Side-chain substitutions in a nanobody against a bacterial oxidase-domain protein

A helix-borne methionine, its flexible, nonpolar side chain within reach of several nanobody residues, marks this site on a bacterial pyridoxamine 5'-phosphate oxidase N-terminal domain-containing protein. All structures and changes in binding described here come from computation, not measurement.

Target sequence: MDNLQQRILDIIHKPQLAALATVTEKNNPWVRYVVTVGDGNLTLRCASFVESRKVSQITNNPNVHLTCGVSNLQEMHPYLQIQGQARVATDEVERHAFWNDMLASTFTGPDDPKYCVIVIEPYRIEYCTQGSDEPEVWTK

Starting nanobody (VHH) sequence: QLQLVESGGGLVQAGGSLRLSCTASGRAFLMGWFRQGPGKEREFVAYINVNDGSTRYADSVKGRFTISRDNAKNTLYLQMNSLKSEDTAVYYCAAVTMAFDEELVWGKGTRVTVSS

Backbone model:
Amino acid sequence: MDNLQQRILDIIHKPQLAALATVTEKNNPWVRYVVTVGDGNLTLRCASFVESRKVSQITNNPNVHLTCGVSNLQEMHPYLQIQGQARVATDEVERHAFWNDMLASTFTGPDDPKYCVIVIEPYRIEYCTQGSDEPEVWTK
Amino acid sequence: QLQLVESGGGLVQAGGSLRLSCTASGRAFLMGWFRQGPGKEREFVAYINVNDGSTRYADSVKGRFTISRDNAKNTLYLQMNSLKSEDTAVYYCAAVTMAFDEELVWGKGTRVTVSS
Repeated sequence: MDNLQQRILDIIHKPQLAALATVTEKNNPWVRYVVTVGDGNLTLRCASFVESRKVSQITNNPNVHLTCGVSNLQEMHPYLQIQGQARVATDEVERHAFWNDMLASTFTGPDDPKYCVIVIEPYRIEYCTQGSDEPEVWTK
Repeated sequence: QLQLVESGGGLVQAGGSLRLSCTASGRAFLMGWFRQGPGKEREFVAYINVNDGSTRYADSVKGRFTISRDNAKNTLYLQMNSLKSEDTAVYYCAAVTMAFDEELVWGKGTRVTVSS
């Protein structure tokens, strides 16, 4: 019955383009866009190539940050700031559970050796609305 | 790998209409059109979110161009009405896949020439 958790879920439960920040081996920020989907526990997932920079960076440093919910300057609300830890899942259970027919445009199937799932576990999420100086904060 | 093939370009008089098509080899998360005029940088024209059907247009084409999709044919359309000489460009289909990793998928383009 958490109203804030439901409002966050309303944003993330559909595929969303998100900016995903990782930390490089030299402690520099690195950001790219990914497509994420959240579940009822607010866990986020995206598909990735095993041999991508973000996979290497997450393997070395699991700390990540995401923003999503804003698609243009005319629709600036609501959006999320998501702090979390990520892991790279290569196991059959995660690959098959996340698999859908849209991934077939990129991978040959859920057992494609190039396919993995990045699993992101938030520990703090800011829900940012227009006209408020302070976000509502969800913590794990 | 997703492949995109554009068609429907050609020579048209100002004030006329053309419909561009883009046939995709699979499903994408977003699909859209960009264009590159002579001596200009590639610019955004329009996109459609394949899942919810929402659309967005560049200000320069609002009211004149309509993006749409035929799910059965896996084909994206751009209906271009009231064409102007400044619409002369190579038009590119582009896509974001669910496994998006920094780069759009691009078609080879189709040329539109608007003569006065």

Numbering runs sequentially along each chain and follows no antibody scheme. At the start, binder Arg27, Asn51 and Met98 surround that methionine, target Met102. Binder Phe100 rests against target Tyr33, while binder Asp101 and Glu102 form salt bridges with target Lys54 and Arg53, respectively. Each round alters the reference, the best design so far, and is judged against it.

In round 1, Val96Ile is superior by the score and becomes the reference. Either side chain only grazes target Val35, but neighbouring binder Thr97 gains a hydrogen bond to target Thr106. The extra carbon may help indirectly, by adjusting how the loop sits.

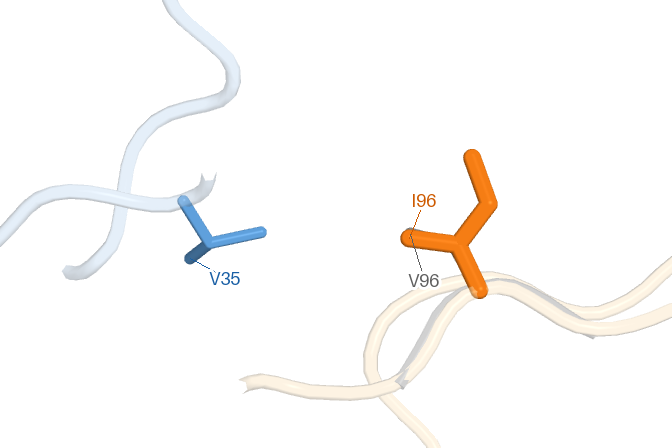
Val96Ile beside target Val35, with the old side chain gray, the new one orange and the target blue. Here and below, any dashes link polar atoms that lie close in one sampled model; the text goes by what most predictions agree on, which may be fewer bonds.

Round 2 tries Arg56Tyr, which scores about level, so the reference stays. The arginine only brushes target Asn72, and the tyrosine finds no lasting partner, so little appears to be lost or gained.

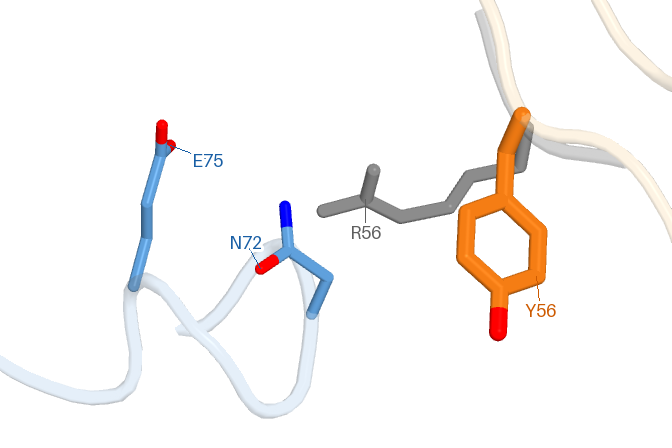
Arg56Tyr with target Asn72 and Glu75.

Asn51Ile/Glu102Asp, in round 3, proves superior by the score and is carried forward. Binder Ile51 packs against target Pro15 and Met102, nonpolar residues that the asparagine hardly touches in the reference. Binder Asp102 gives up the salt bridge to target Arg53 but lies against target Arg32 and hydrogen-bonds to the backbone of target Tyr33 through both its backbone and its side chain. Binder Met98 also reaches target Leu103. Either substitution, or both, could account for the gain.

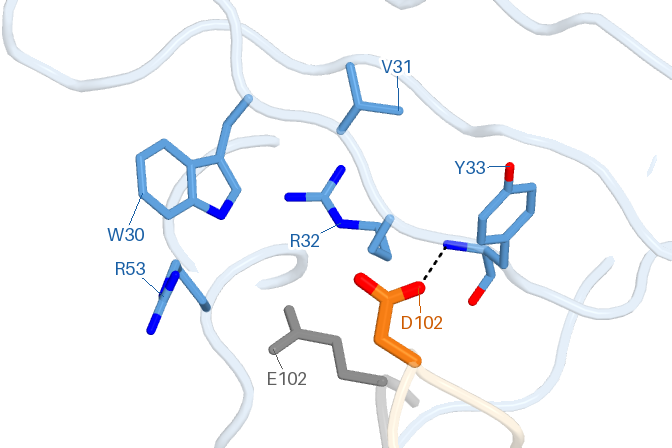
Glu102Asp with target Arg32, Tyr33 and Arg53.

Round 4 brings Arg56Leu/Ala99Ile, which is far inferior by the score. In the reference, binder Arg56 now pairs with target Glu75, and binder Ala99 fits against target Thr106 and Phe107. The variant cannot be placed reliably on the target. Isoleucine may crowd the alanine's space, though the lost charge could also matter.

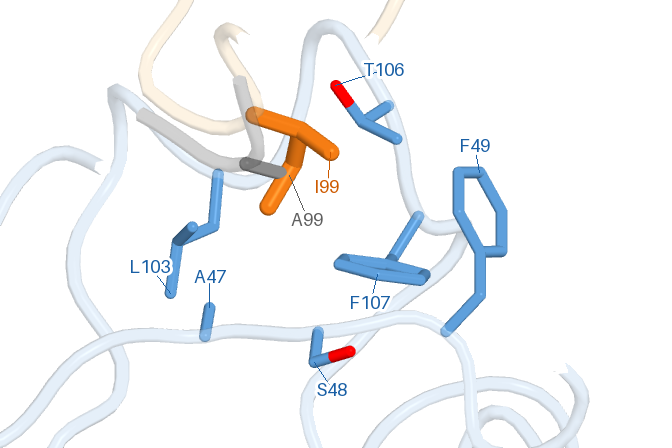
Ala99Ile with target Ala47, Thr106 and Phe107.

With Asp101Lys in round 5, the design is far inferior by the score. The binder's aspartate lies against target Lys54 in a salt bridge, whereas the variant has no dependable binding mode. Placing one positive charge opposite another probably turns attraction into repulsion.

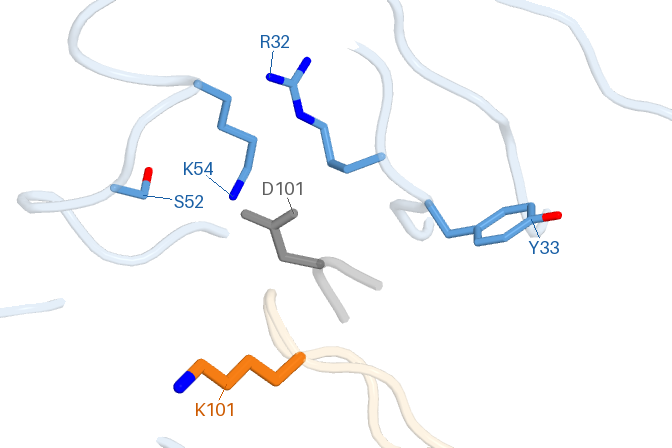
Asp101Lys with target Ser52 and Lys54.

Round 6 tests Arg27Phe/Phe100Ile, and the score rates it far inferior. Binder position 27 still meets target Met102, while position 100 keeps target Tyr33 but trades target Leu17 for Val34. Despite some new contacts elsewhere, binder Ile51 loses target Met102, binder Met98 loses target Leu103, and binder Asp102 loses a hydrogen bond to target Tyr33. The ring at 100 may brace the loop, but its effect is not isolated.

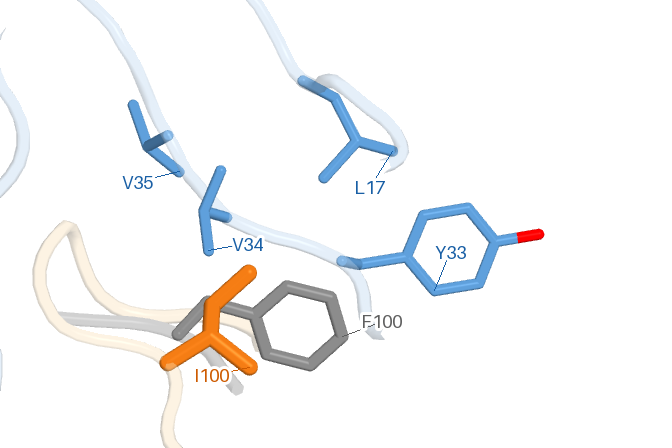
Phe100Ile with target Leu17, Tyr33 and Val34.

In round 7, Val50Asn/Ile51Val is superior by the score and takes over as the reference. Binder position 50 has no stable target contact before or after, and the smaller Val51 still packs against target Pro15 and Met102. Elsewhere, binder Arg27 gains a salt bridge to target Asp101, and binder Ala99 meets target Ala47, suggesting that the pair lets the nanobody settle differently.

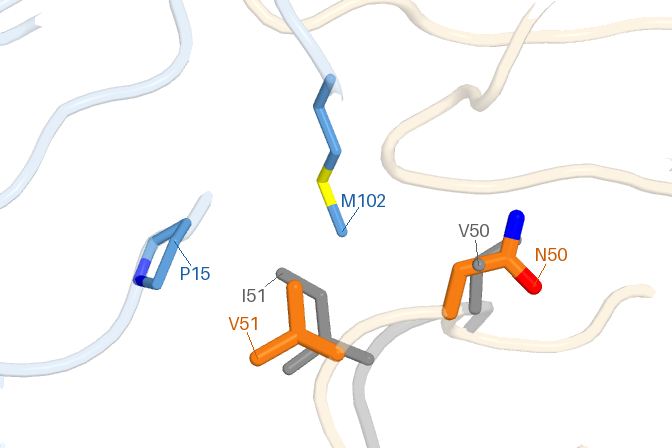
Val50Asn/Ile51Val with target Pro15 and Met102.

Arg27Asn/Ile96Val follows in round 8 and is inferior by the score. Binder Asn27 keeps the contact with target Met102 and the backbone hydrogen bond to target Ser105, but cannot form the salt bridge to target Asp101. Binder Ile96 by now rests on target Leu17, whereas valine only skims target Val35. Both losses plausibly contribute.

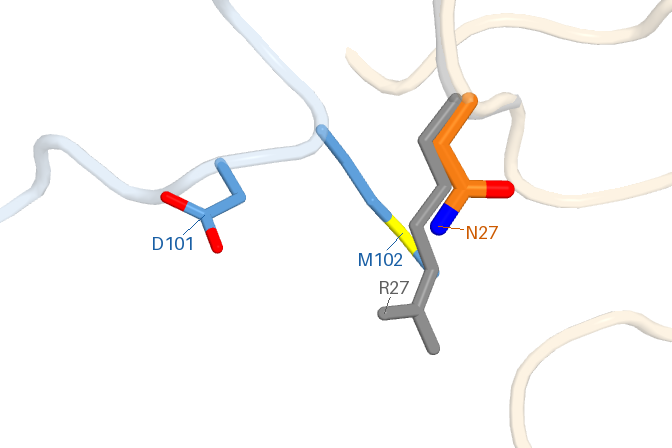
Arg27Asn with target Asp101 and Met102.

Round 9 makes Phe29Tyr/Thr97Ser, a variant far inferior by the score. In the reference, binder Phe29 covers target Pro15 and Val35, and binder Thr97 lightly touches target Val35, Ser105 and Thr106. No credible complex emerges for the variant. A hydroxyl may be costly to bury on that nonpolar patch, or serine may loosen the loop.

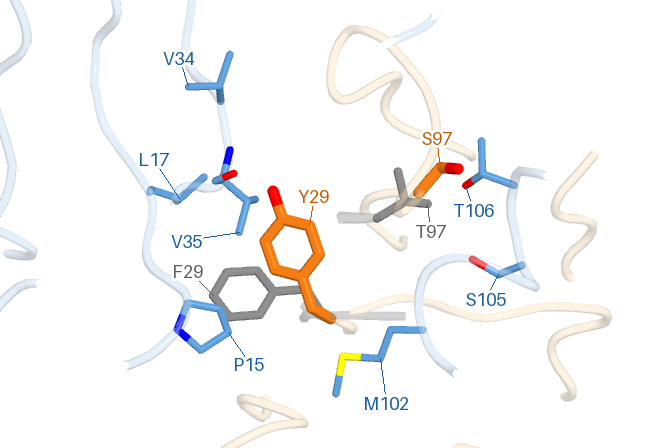
Phe29Tyr/Thr97Ser laid onto the reference pose, with target Pro15, Val35, Ser105 and Thr106.

For Phe29Ile/Leu30Glu in round 10, the result is far inferior by the score. Binder Ile29 keeps target Pro15 but shifts from target Val35 to Met102, and binder Glu30 lacks the leucine's faint contact with target Leu17. Binder Val51 loses its packing, and binder Met98 exchanges target Val35 for Phe98. The nonpolar cluster seems to rearrange unfavourably.

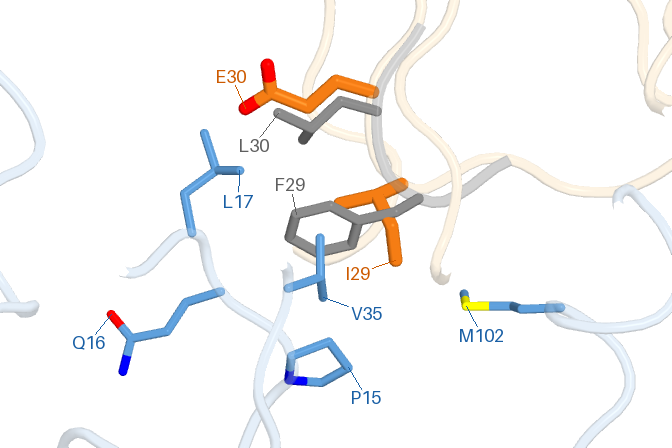
Phe29Ile/Leu30Glu with target Pro15, Leu17, Val35 and Met102.

Round 11 tries Asp101Ser, which the score places far below the reference. Serine only grazes target Arg32, Tyr33 and Lys54. The salt bridge disappears, as does the backbone pairing of binder Asp102 with target Tyr33. Since a neutral residue fares badly here, as lysine does, the negative charge itself probably matters.

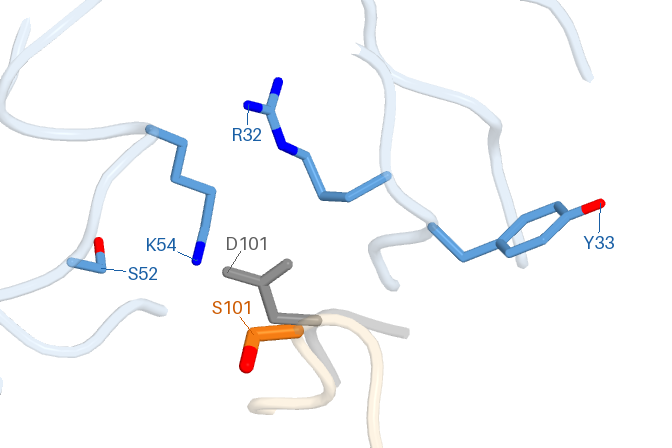
Asp101Ser with target Arg32, Tyr33 and Lys54.

Asp102Trp, in round 12, is far inferior by the score. The binder's aspartate nestles against target Arg32 and bonds to the backbone of target Tyr33, while the variant finds no convincing placement. A bulky indole likely fits poorly along this strand, and it cannot accept hydrogen bonds as a carboxylate does.

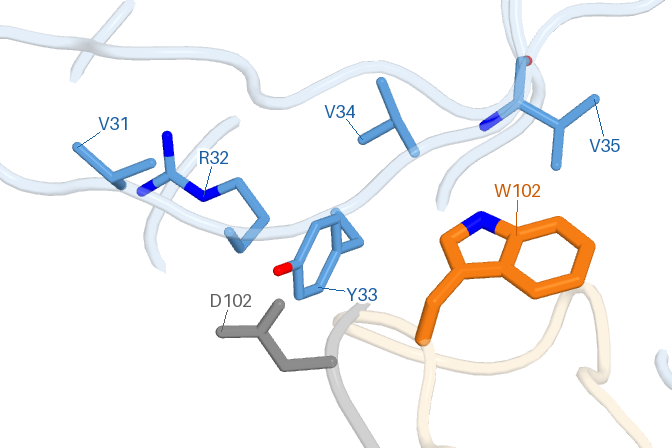
Asp102Trp with target Arg32 and Tyr33.

Round 13 combines Arg27Ser/Met98Phe and comes out inferior by the score. Binder Ser27 keeps its contacts with target Met102 and Ser105 but lacks the salt bridge to target Asp101. Binder Phe98 retains target Pro15 and Met102 while losing target Val35 and Leu103, and binder residues 51, 99 and 100 also shed contacts. A rigid ring may follow this surface less well than methionine, though the missing charge could also explain the result.

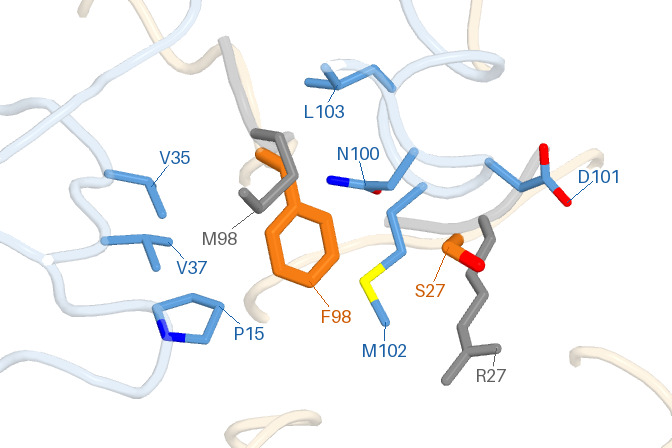
Arg27Ser/Met98Phe with target Pro15, Val35, Asp101, Met102 and Leu103.

In round 14, Ala99Thr/Asp101Leu is far inferior by the score. It enlarges the binder residue facing target Ala47 and Phe107 and removes the charged partner of target Lys54, and no trustworthy pose results. Given rounds 5 and 11, losing the aspartate may suffice, so threonine cannot be judged separately.

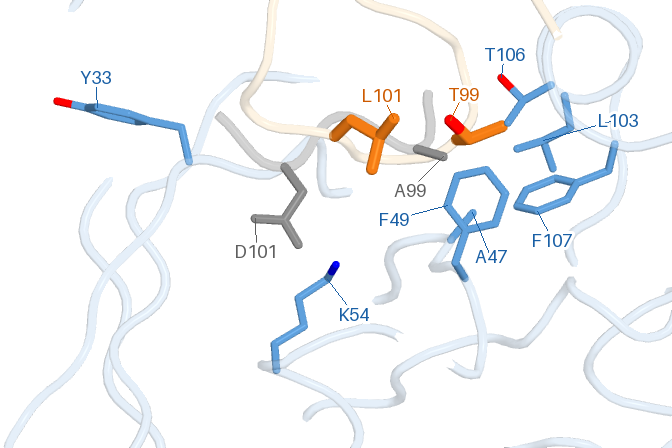
Ala99Thr/Asp101Leu laid onto the reference pose, with target Ala47, Lys54 and Phe107.

Round 15 tests Ala99Phe/Asp102Leu, and by the score it is far inferior. The variant's position on the target is uncertain. Phenylalanine may be too large for the space beside target Ala47 and Phe107, and leucine's side chain cannot hydrogen-bond to target Tyr33.

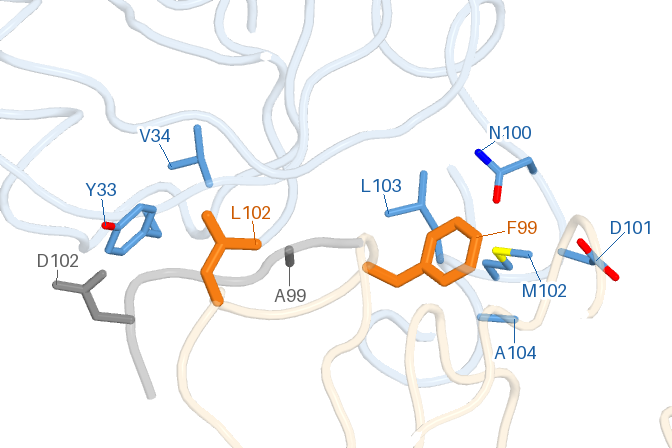
Ala99Phe/Asp102Leu laid onto the reference pose, with target Tyr33, Val34, Met102 and Leu103.

The best design overall is the reference from round 7, carrying Val50Asn/Asn51Val/Val96Ile/Glu102Asp. It is far superior to the start by the score, and its interface is predicted with moderate confidence.

Final sequence: QLQLVESGGGLVQAGGSLRLSCTASGRAFLMGWFRQGPGKEREFVAYINNVDGSTRYADSVKGRFTISRDNAKNTLYLQMNSLKSEDTAVYYCAAITMAFDDELVWGKGTRVTVSS

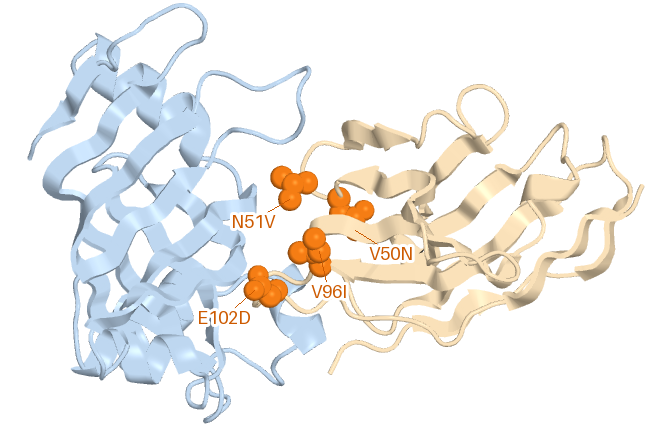
The whole final complex, with the target pale blue, the binder pale orange and side chains that differ from the start as orange spheres.

For this target, the predictions favour a nonpolar cluster flanked by charges. Binder Phe29, Met98 and a branched hydrophobic residue at 51 cover the patch formed by target Pro15, Val35, Met102 and Leu103. Binder Ile96 and Phe100 meet target Leu17, with the ring also on target Tyr33, and a small alanine at 99 suits target Ala47 and Phe107. Among polar contacts, the models favour binder Asp101 opposite target Lys54, binder Asp102 along the backbone of target Tyr33, and binder Arg27 beside target Asp101, while binder Leu2 pairs its backbone with target Ser105.

The clearest things to avoid are removing or reversing the charge at binder 101 and placing a bulky ring at binder 102. Enlarging Ala99 or replacing Arg27, Phe29, Met98 or Phe100 in the binder also looks unfavourable for predicted binding, although that evidence comes only from paired substitutions.